The surface that this nanobody covers on the ThiamineS protein from Staphylothermus is made of beta strands and the loops beside them. It combines aliphatic side chains and a proline with charged residues of both signs.

The target sequence, which may be one domain of the protein, is: MIKVMILPDRKTLIVDKKSIKAKKLLDLLGIDDPDSVALVINDRVIDLDREGENMIKERDKVLMIRQAIGG

The starting nanobody is: QVQLVESGGGLVQTGGSLRLSCAASGRTDGIIIVGWFRQAPGKEREFVSSISFLGGGTFYANSVKGRFTISRDNAKNTVYLQMNSLKAEDTAVYYCAAYSLGGKSNDDDWAYNYWGQGTQVTVSS

Numbering is sequential along each chain and follows no antibody scheme. All structures and binding effects described here are predicted by computation, and none is measured. Each mutant is built on the best design so far, the working design, and compared with it.

The first mutation is Y99->L in the nanobody's CDR3, where the tyrosine rests against target V40 and L63 and hydrogen-bonds to D43. The mutant scores below the starting design, which is kept. No reliable pose emerges. Leucine is neither aromatic nor able to hydrogen-bond through its side chain, and either loss could matter.

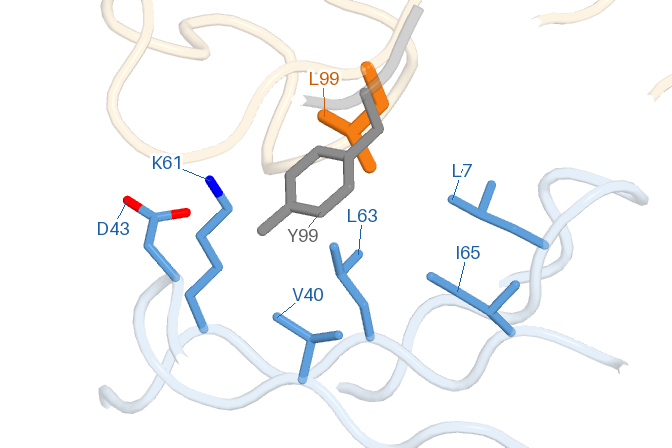
Y99->L beside target V40, D43 and L63, with the old side chain in gray, the new one in orange and target residues in blue. Throughout, dashed lines are the polar contacts of just the one model drawn; the description keeps to bonds found in a majority of the models.

The next mutant combines S50->G in CDR2 with L101->F in CDR3. The serine lies against target P8, and the leucine against D43 and V45. Computed binding goes up, and both mutations enter the working design. G50 only grazes P8, while F101 keeps the leucine's partners and reaches V40. Nanobody Y99 exchanges V40 for L7, I33 meets target I65, and the G102 backbone hydrogen-bonds to D43. The larger ring may cover the valines better, although neither mutation is tested alone.

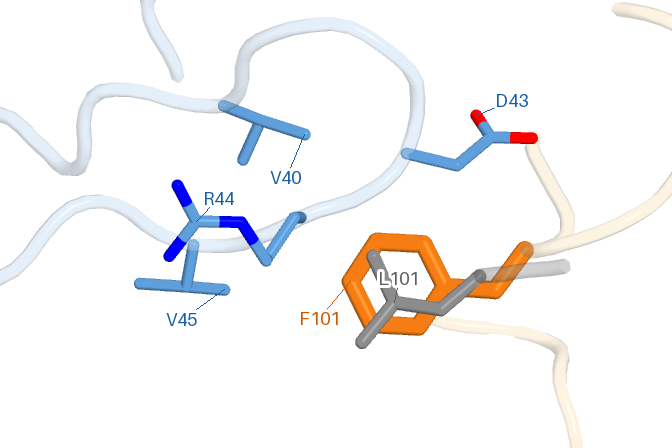
L101->F with target V40, D43, R44 and V45.

Y99->S shortens the CDR3 tyrosine, which now touches target L7 and L63 and still bonds to D43. The mutant scores far below the working design and has no dependable pose. Serine retains a hydroxyl but is probably too short to reach D43 or cover the leucines.

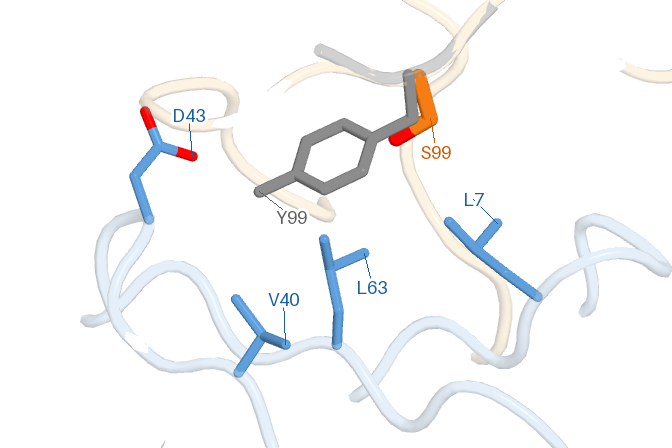
Y99->S, overlaid on the working design's pose, with target L7, V40, D43 and L63.

W110->Y alters a CDR3 residue that spreads across target K3, M5, K61, V62 and L63. It is predicted to be strongly deleterious, and the placement of the nanobody becomes uncertain. A single ring presumably cannot replace the broad indole, which suits both hydrophobic residues and the aliphatic stems of lysines.

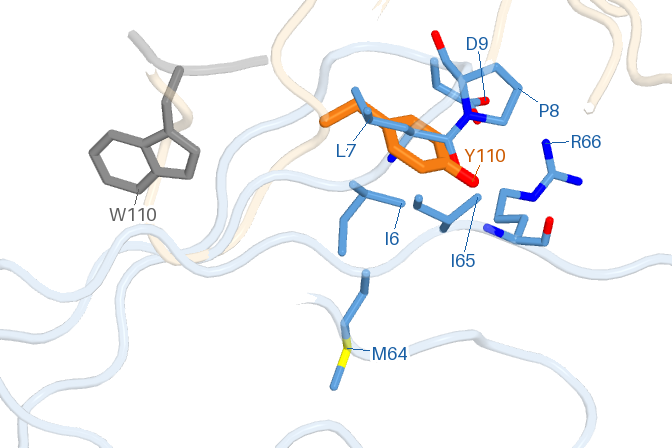
W110->Y, overlaid on the working design's pose, with target residues including L7, P8, I65 and R66.

In CDR2, F59->I replaces a ring that contacts target P8, R66 and Q67. This mutant is expected to be a much weaker binder. Isoleucine keeps P8 and R66 but misses Q67, and nanobody framework residue W115 loses target R10. A flat aromatic face likely fits between proline and arginine better than a short, branched chain.

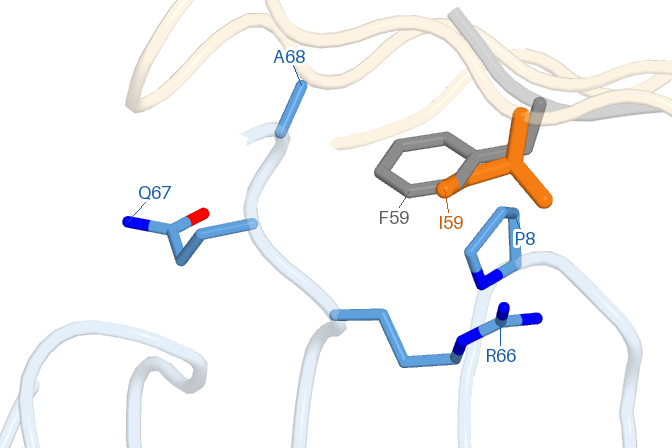
F59->I with target P8, R66, Q67 and A68.

S105->V and A111->L are made together in CDR3. The serine has no stable partner, whereas the alanine sits against target M5, L7 and L63. Computed binding goes down sharply, with no trustworthy pose. Leucine might crowd the closely surrounded alanine site, but this pair cannot separate the two effects.

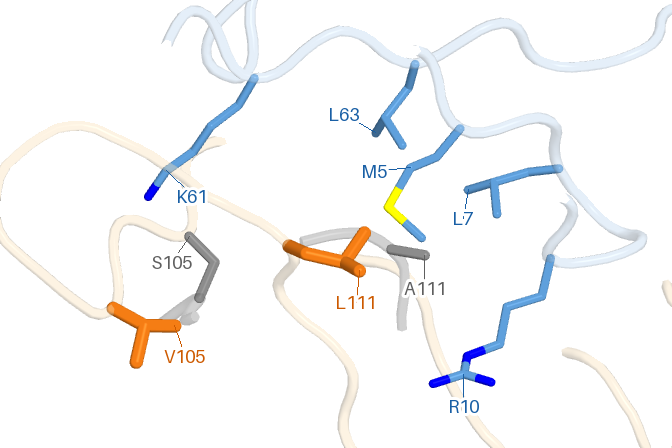
A111->L and S105->V, overlaid on the working design's pose, with target M5, L7, R10, K61 and L63.

Y112->F removes the hydroxyl from a CDR3 tyrosine that lies against target L7, P8 and R10 and hydrogen-bonds to the P8 backbone. The mutant scores far below the working design, and its binding mode is unresolved. Since the ring is preserved, the result suggests that the hydroxyl and its backbone bond are important.

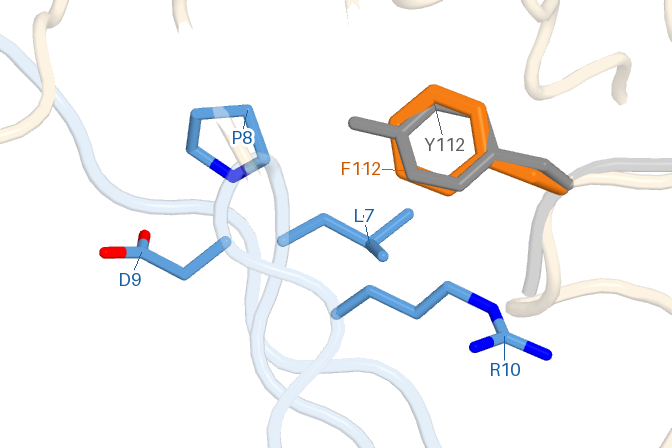
Y112->F, overlaid on the working design's pose, with target L7, P8, D9 and R10.

S52->N lengthens a CDR2 residue that only brushes target I65 and Q67. The mutation is predicted to be beneficial and joins the working design. Asparagine hydrogen-bonds to the backbone of R66, and a backbone-to-backbone bond appears between nanobody G56 and target A68. The amide apparently reaches a main-chain group that serine cannot, which may settle CDR2 along this stretch.

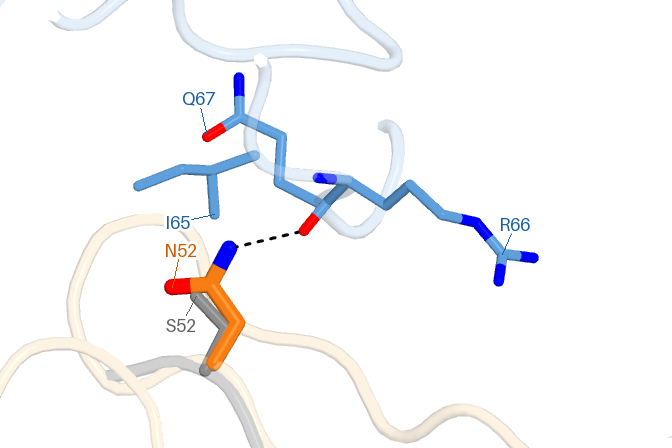
S52->N with target I65, R66 and Q67.

Another mutant pairs G55->Q in CDR2 with Y112->S in CDR3. The glycine makes glancing contact with target Q67 and A68, and the tyrosine still engages L7, P8 and R10. A much weaker binder is expected, and no convincing pose is found. Losing the ring and the reach of its hydroxyl could suffice, given Y112->F, but the glutamine may contribute.

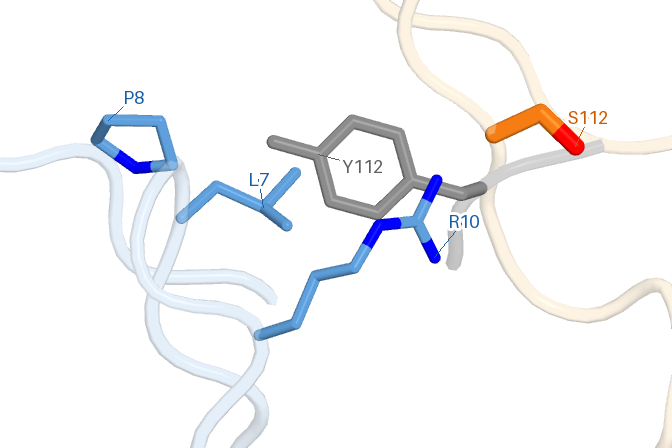
Y112->S with target L7, P8 and R10.

N52->H and Y99->W change CDR2 and CDR3 at once. The asparagine bonds to the target's R66 backbone, while the tyrosine touches L7, L63 and I65 and bonds to D43. Together they are predicted to be strongly deleterious, leaving the pose in doubt. Histidine may miss the backbone bond, or tryptophan may be too bulky, and the two explanations cannot be told apart.

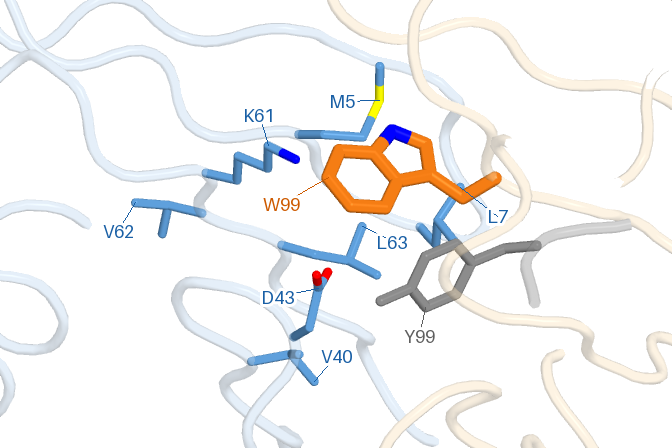
Y99->W with target residues including L7, V40, D43 and L63.

S105->I puts a hydrophobic side chain at a CDR3 position that just skims target K61. It is predicted to be neutral and is not retained. Isoleucine finds no lasting partner, and nanobody W110 loses contact with target V62. The position seems too peripheral for added hydrophobic surface to help.

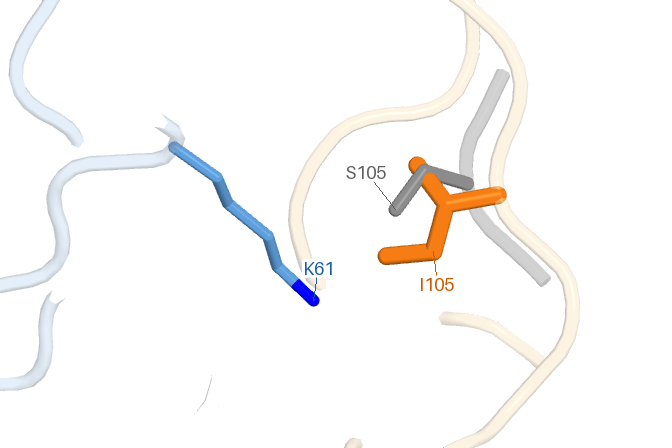
S105->I with target K61.

Y99->H exchanges the CDR3 ring that touches target L7, L63 and I65 and bonds to D43. The mutant scores far above the working design and replaces it. Histidine keeps the D43 bond and the L63 contact. Nanobody F101 again meets V40, D107 forms a salt bridge with K61, and the D108 backbone bonds to K3, while I33, W110 and A111 lose target I65, V62 and L7, respectively. A compact polar ring may let CDR3 seat differently while still serving D43, a combination that leucine, serine and tryptophan would not offer.

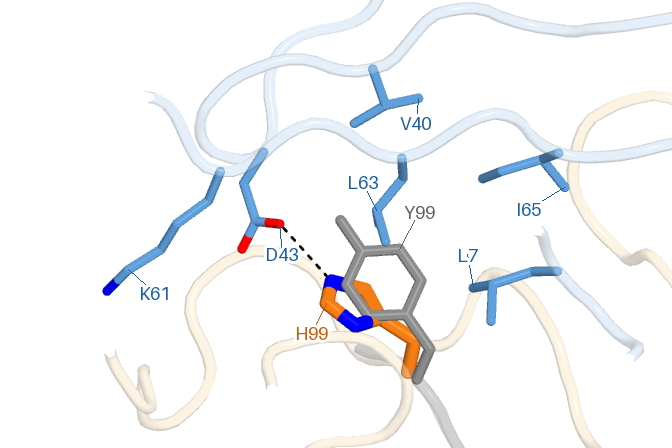
Y99->H with target residues including L7, D43, L63 and I65.

G55->A is then combined with F59->I in CDR2. The glycine lightly touches target Q67 and A68, and the phenylalanine contacts P8, R66 and Q67. Computed binding goes down. A55 now lies against Q67, which I59 again misses, and the bond from nanobody G56 to target A68 disappears, as do the contacts of L54 with V45 and D109 with M5. The decline agrees with F59->I alone, so the alanine's own effect remains unknown.

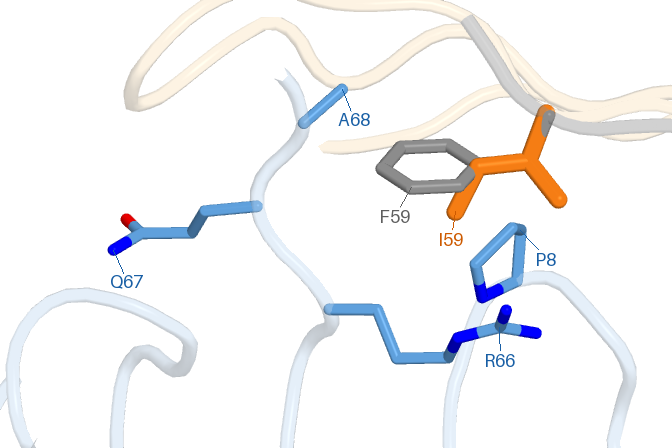
F59->I with target P8, R66, Q67 and A68.

G55->Q and A111->L are introduced together, at the CDR2 glycine near target Q67 and A68 and the CDR3 alanine that now touches M5 and R10. The mutant is expected to be a much weaker binder. Q55 contacts and hydrogen-bonds to Q67, L111 keeps the alanine's partners, and nanobody I32 and H99 gain I65 and L7. However, the H99 bond to D43, the G56 bond to A68 and the L54 contact with V45 are lost. Added bulk at either site may displace the loops.

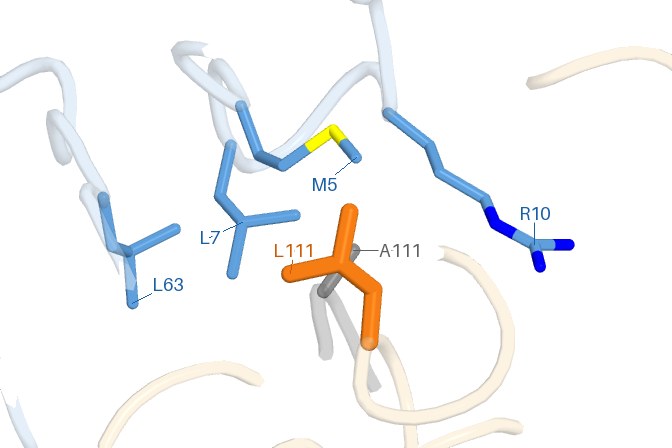
A111->L with target M5, L7, R10 and L63.

A111->N places an amide at the same CDR3 site, where the methyl group meets target M5 and R10. Computed binding goes down steeply. Asparagine keeps these partners and hydrogen-bonds to R10, and nanobody I32 and W110 gain I65 and V62. Yet H99 loses its bond to D43, D107 its salt bridge with K61, and D109 its contact with M5. Taken with the leucine-containing mutants, this suggests that a larger residue here shifts CDR3 at a cost that a local bond cannot repay.

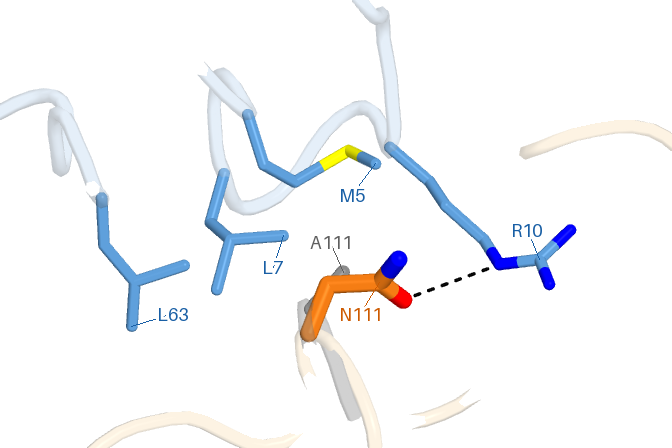
A111->N with target M5, L7, R10 and L63.

G56->Y adds a ring to the CDR2 residue whose backbone bonds to that of target A68. The mutant scores level with the working design, so glycine stays. The bond persists and the ring gains no partner, as would be expected if this position acts through its main chain.

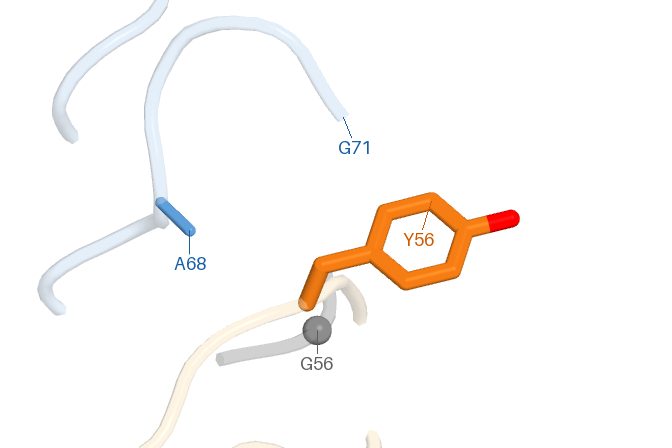
G56->Y with target A68 and G71.

The best design overall carries S50->G, S52->N, Y99->H and L101->F. It scores far above the start, and its interface is predicted with confidence.

Its sequence is: QVQLVESGGGLVQTGGSLRLSCAASGRTDGIIIVGWFRQAPGKEREFVSGINFLGGGTFYANSVKGRFTISRDNAKNTVYLQMNSLKAEDTAVYYCAAHSFGGKSNDDDWAYNYWGQGTQVTVSS

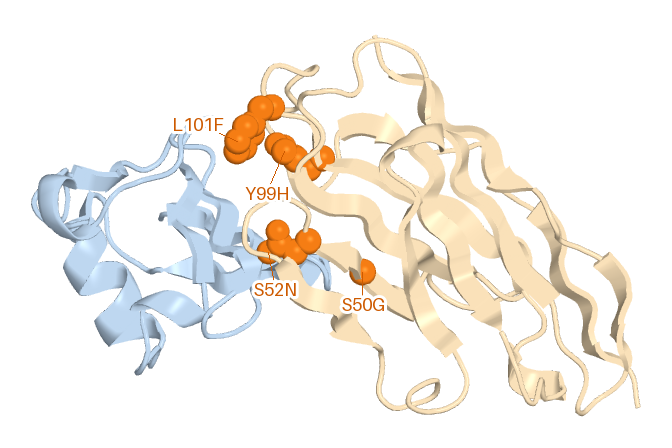
The whole final complex, with the target in pale blue, the nanobody in pale orange and side chains that differ from the start as orange spheres.

On this target, the predictions favor aromatic side chains over the hydrophobic surface, held in place by well-positioned polar bonds. In the nanobody's CDR3, position 99 does best with histidine, which bonds to target D43 while touching L63. Position 110 favors tryptophan across K3, M5, K61 and L63, and position 112 favors tyrosine, with its ring by L7, P8 and R10 and its hydroxyl available to the P8 backbone. Position 111 is best left as alanine. F101 covers V40 and V45, though its benefit is seen only together with G50.

In CDR2, the predictions favor asparagine at 52 for the target's R66 backbone and phenylalanine at 59 against P8, R66 and Q67. Nanobody D107 and D109 pair with target K61 and R10, and I33, F37, F47 and W115 help cover L7 through R10, but these positions are untested. Position 56 tolerates tyrosine and 105 tolerates isoleucine without gain, although the latter is tested before Y99->H, and S105 bonds to K61 in the final model.

The predictions disfavor shrinking the rings at 59 or 110, removing the hydroxyl at 112, placing leucine or serine at 99, and enlarging 111. Substitutions at 55 appear only in pairs that score lower, so their own cost is uncertain. A new local contact is a poor bargain when the bonds to target D43, K61 or A68 are lost with it.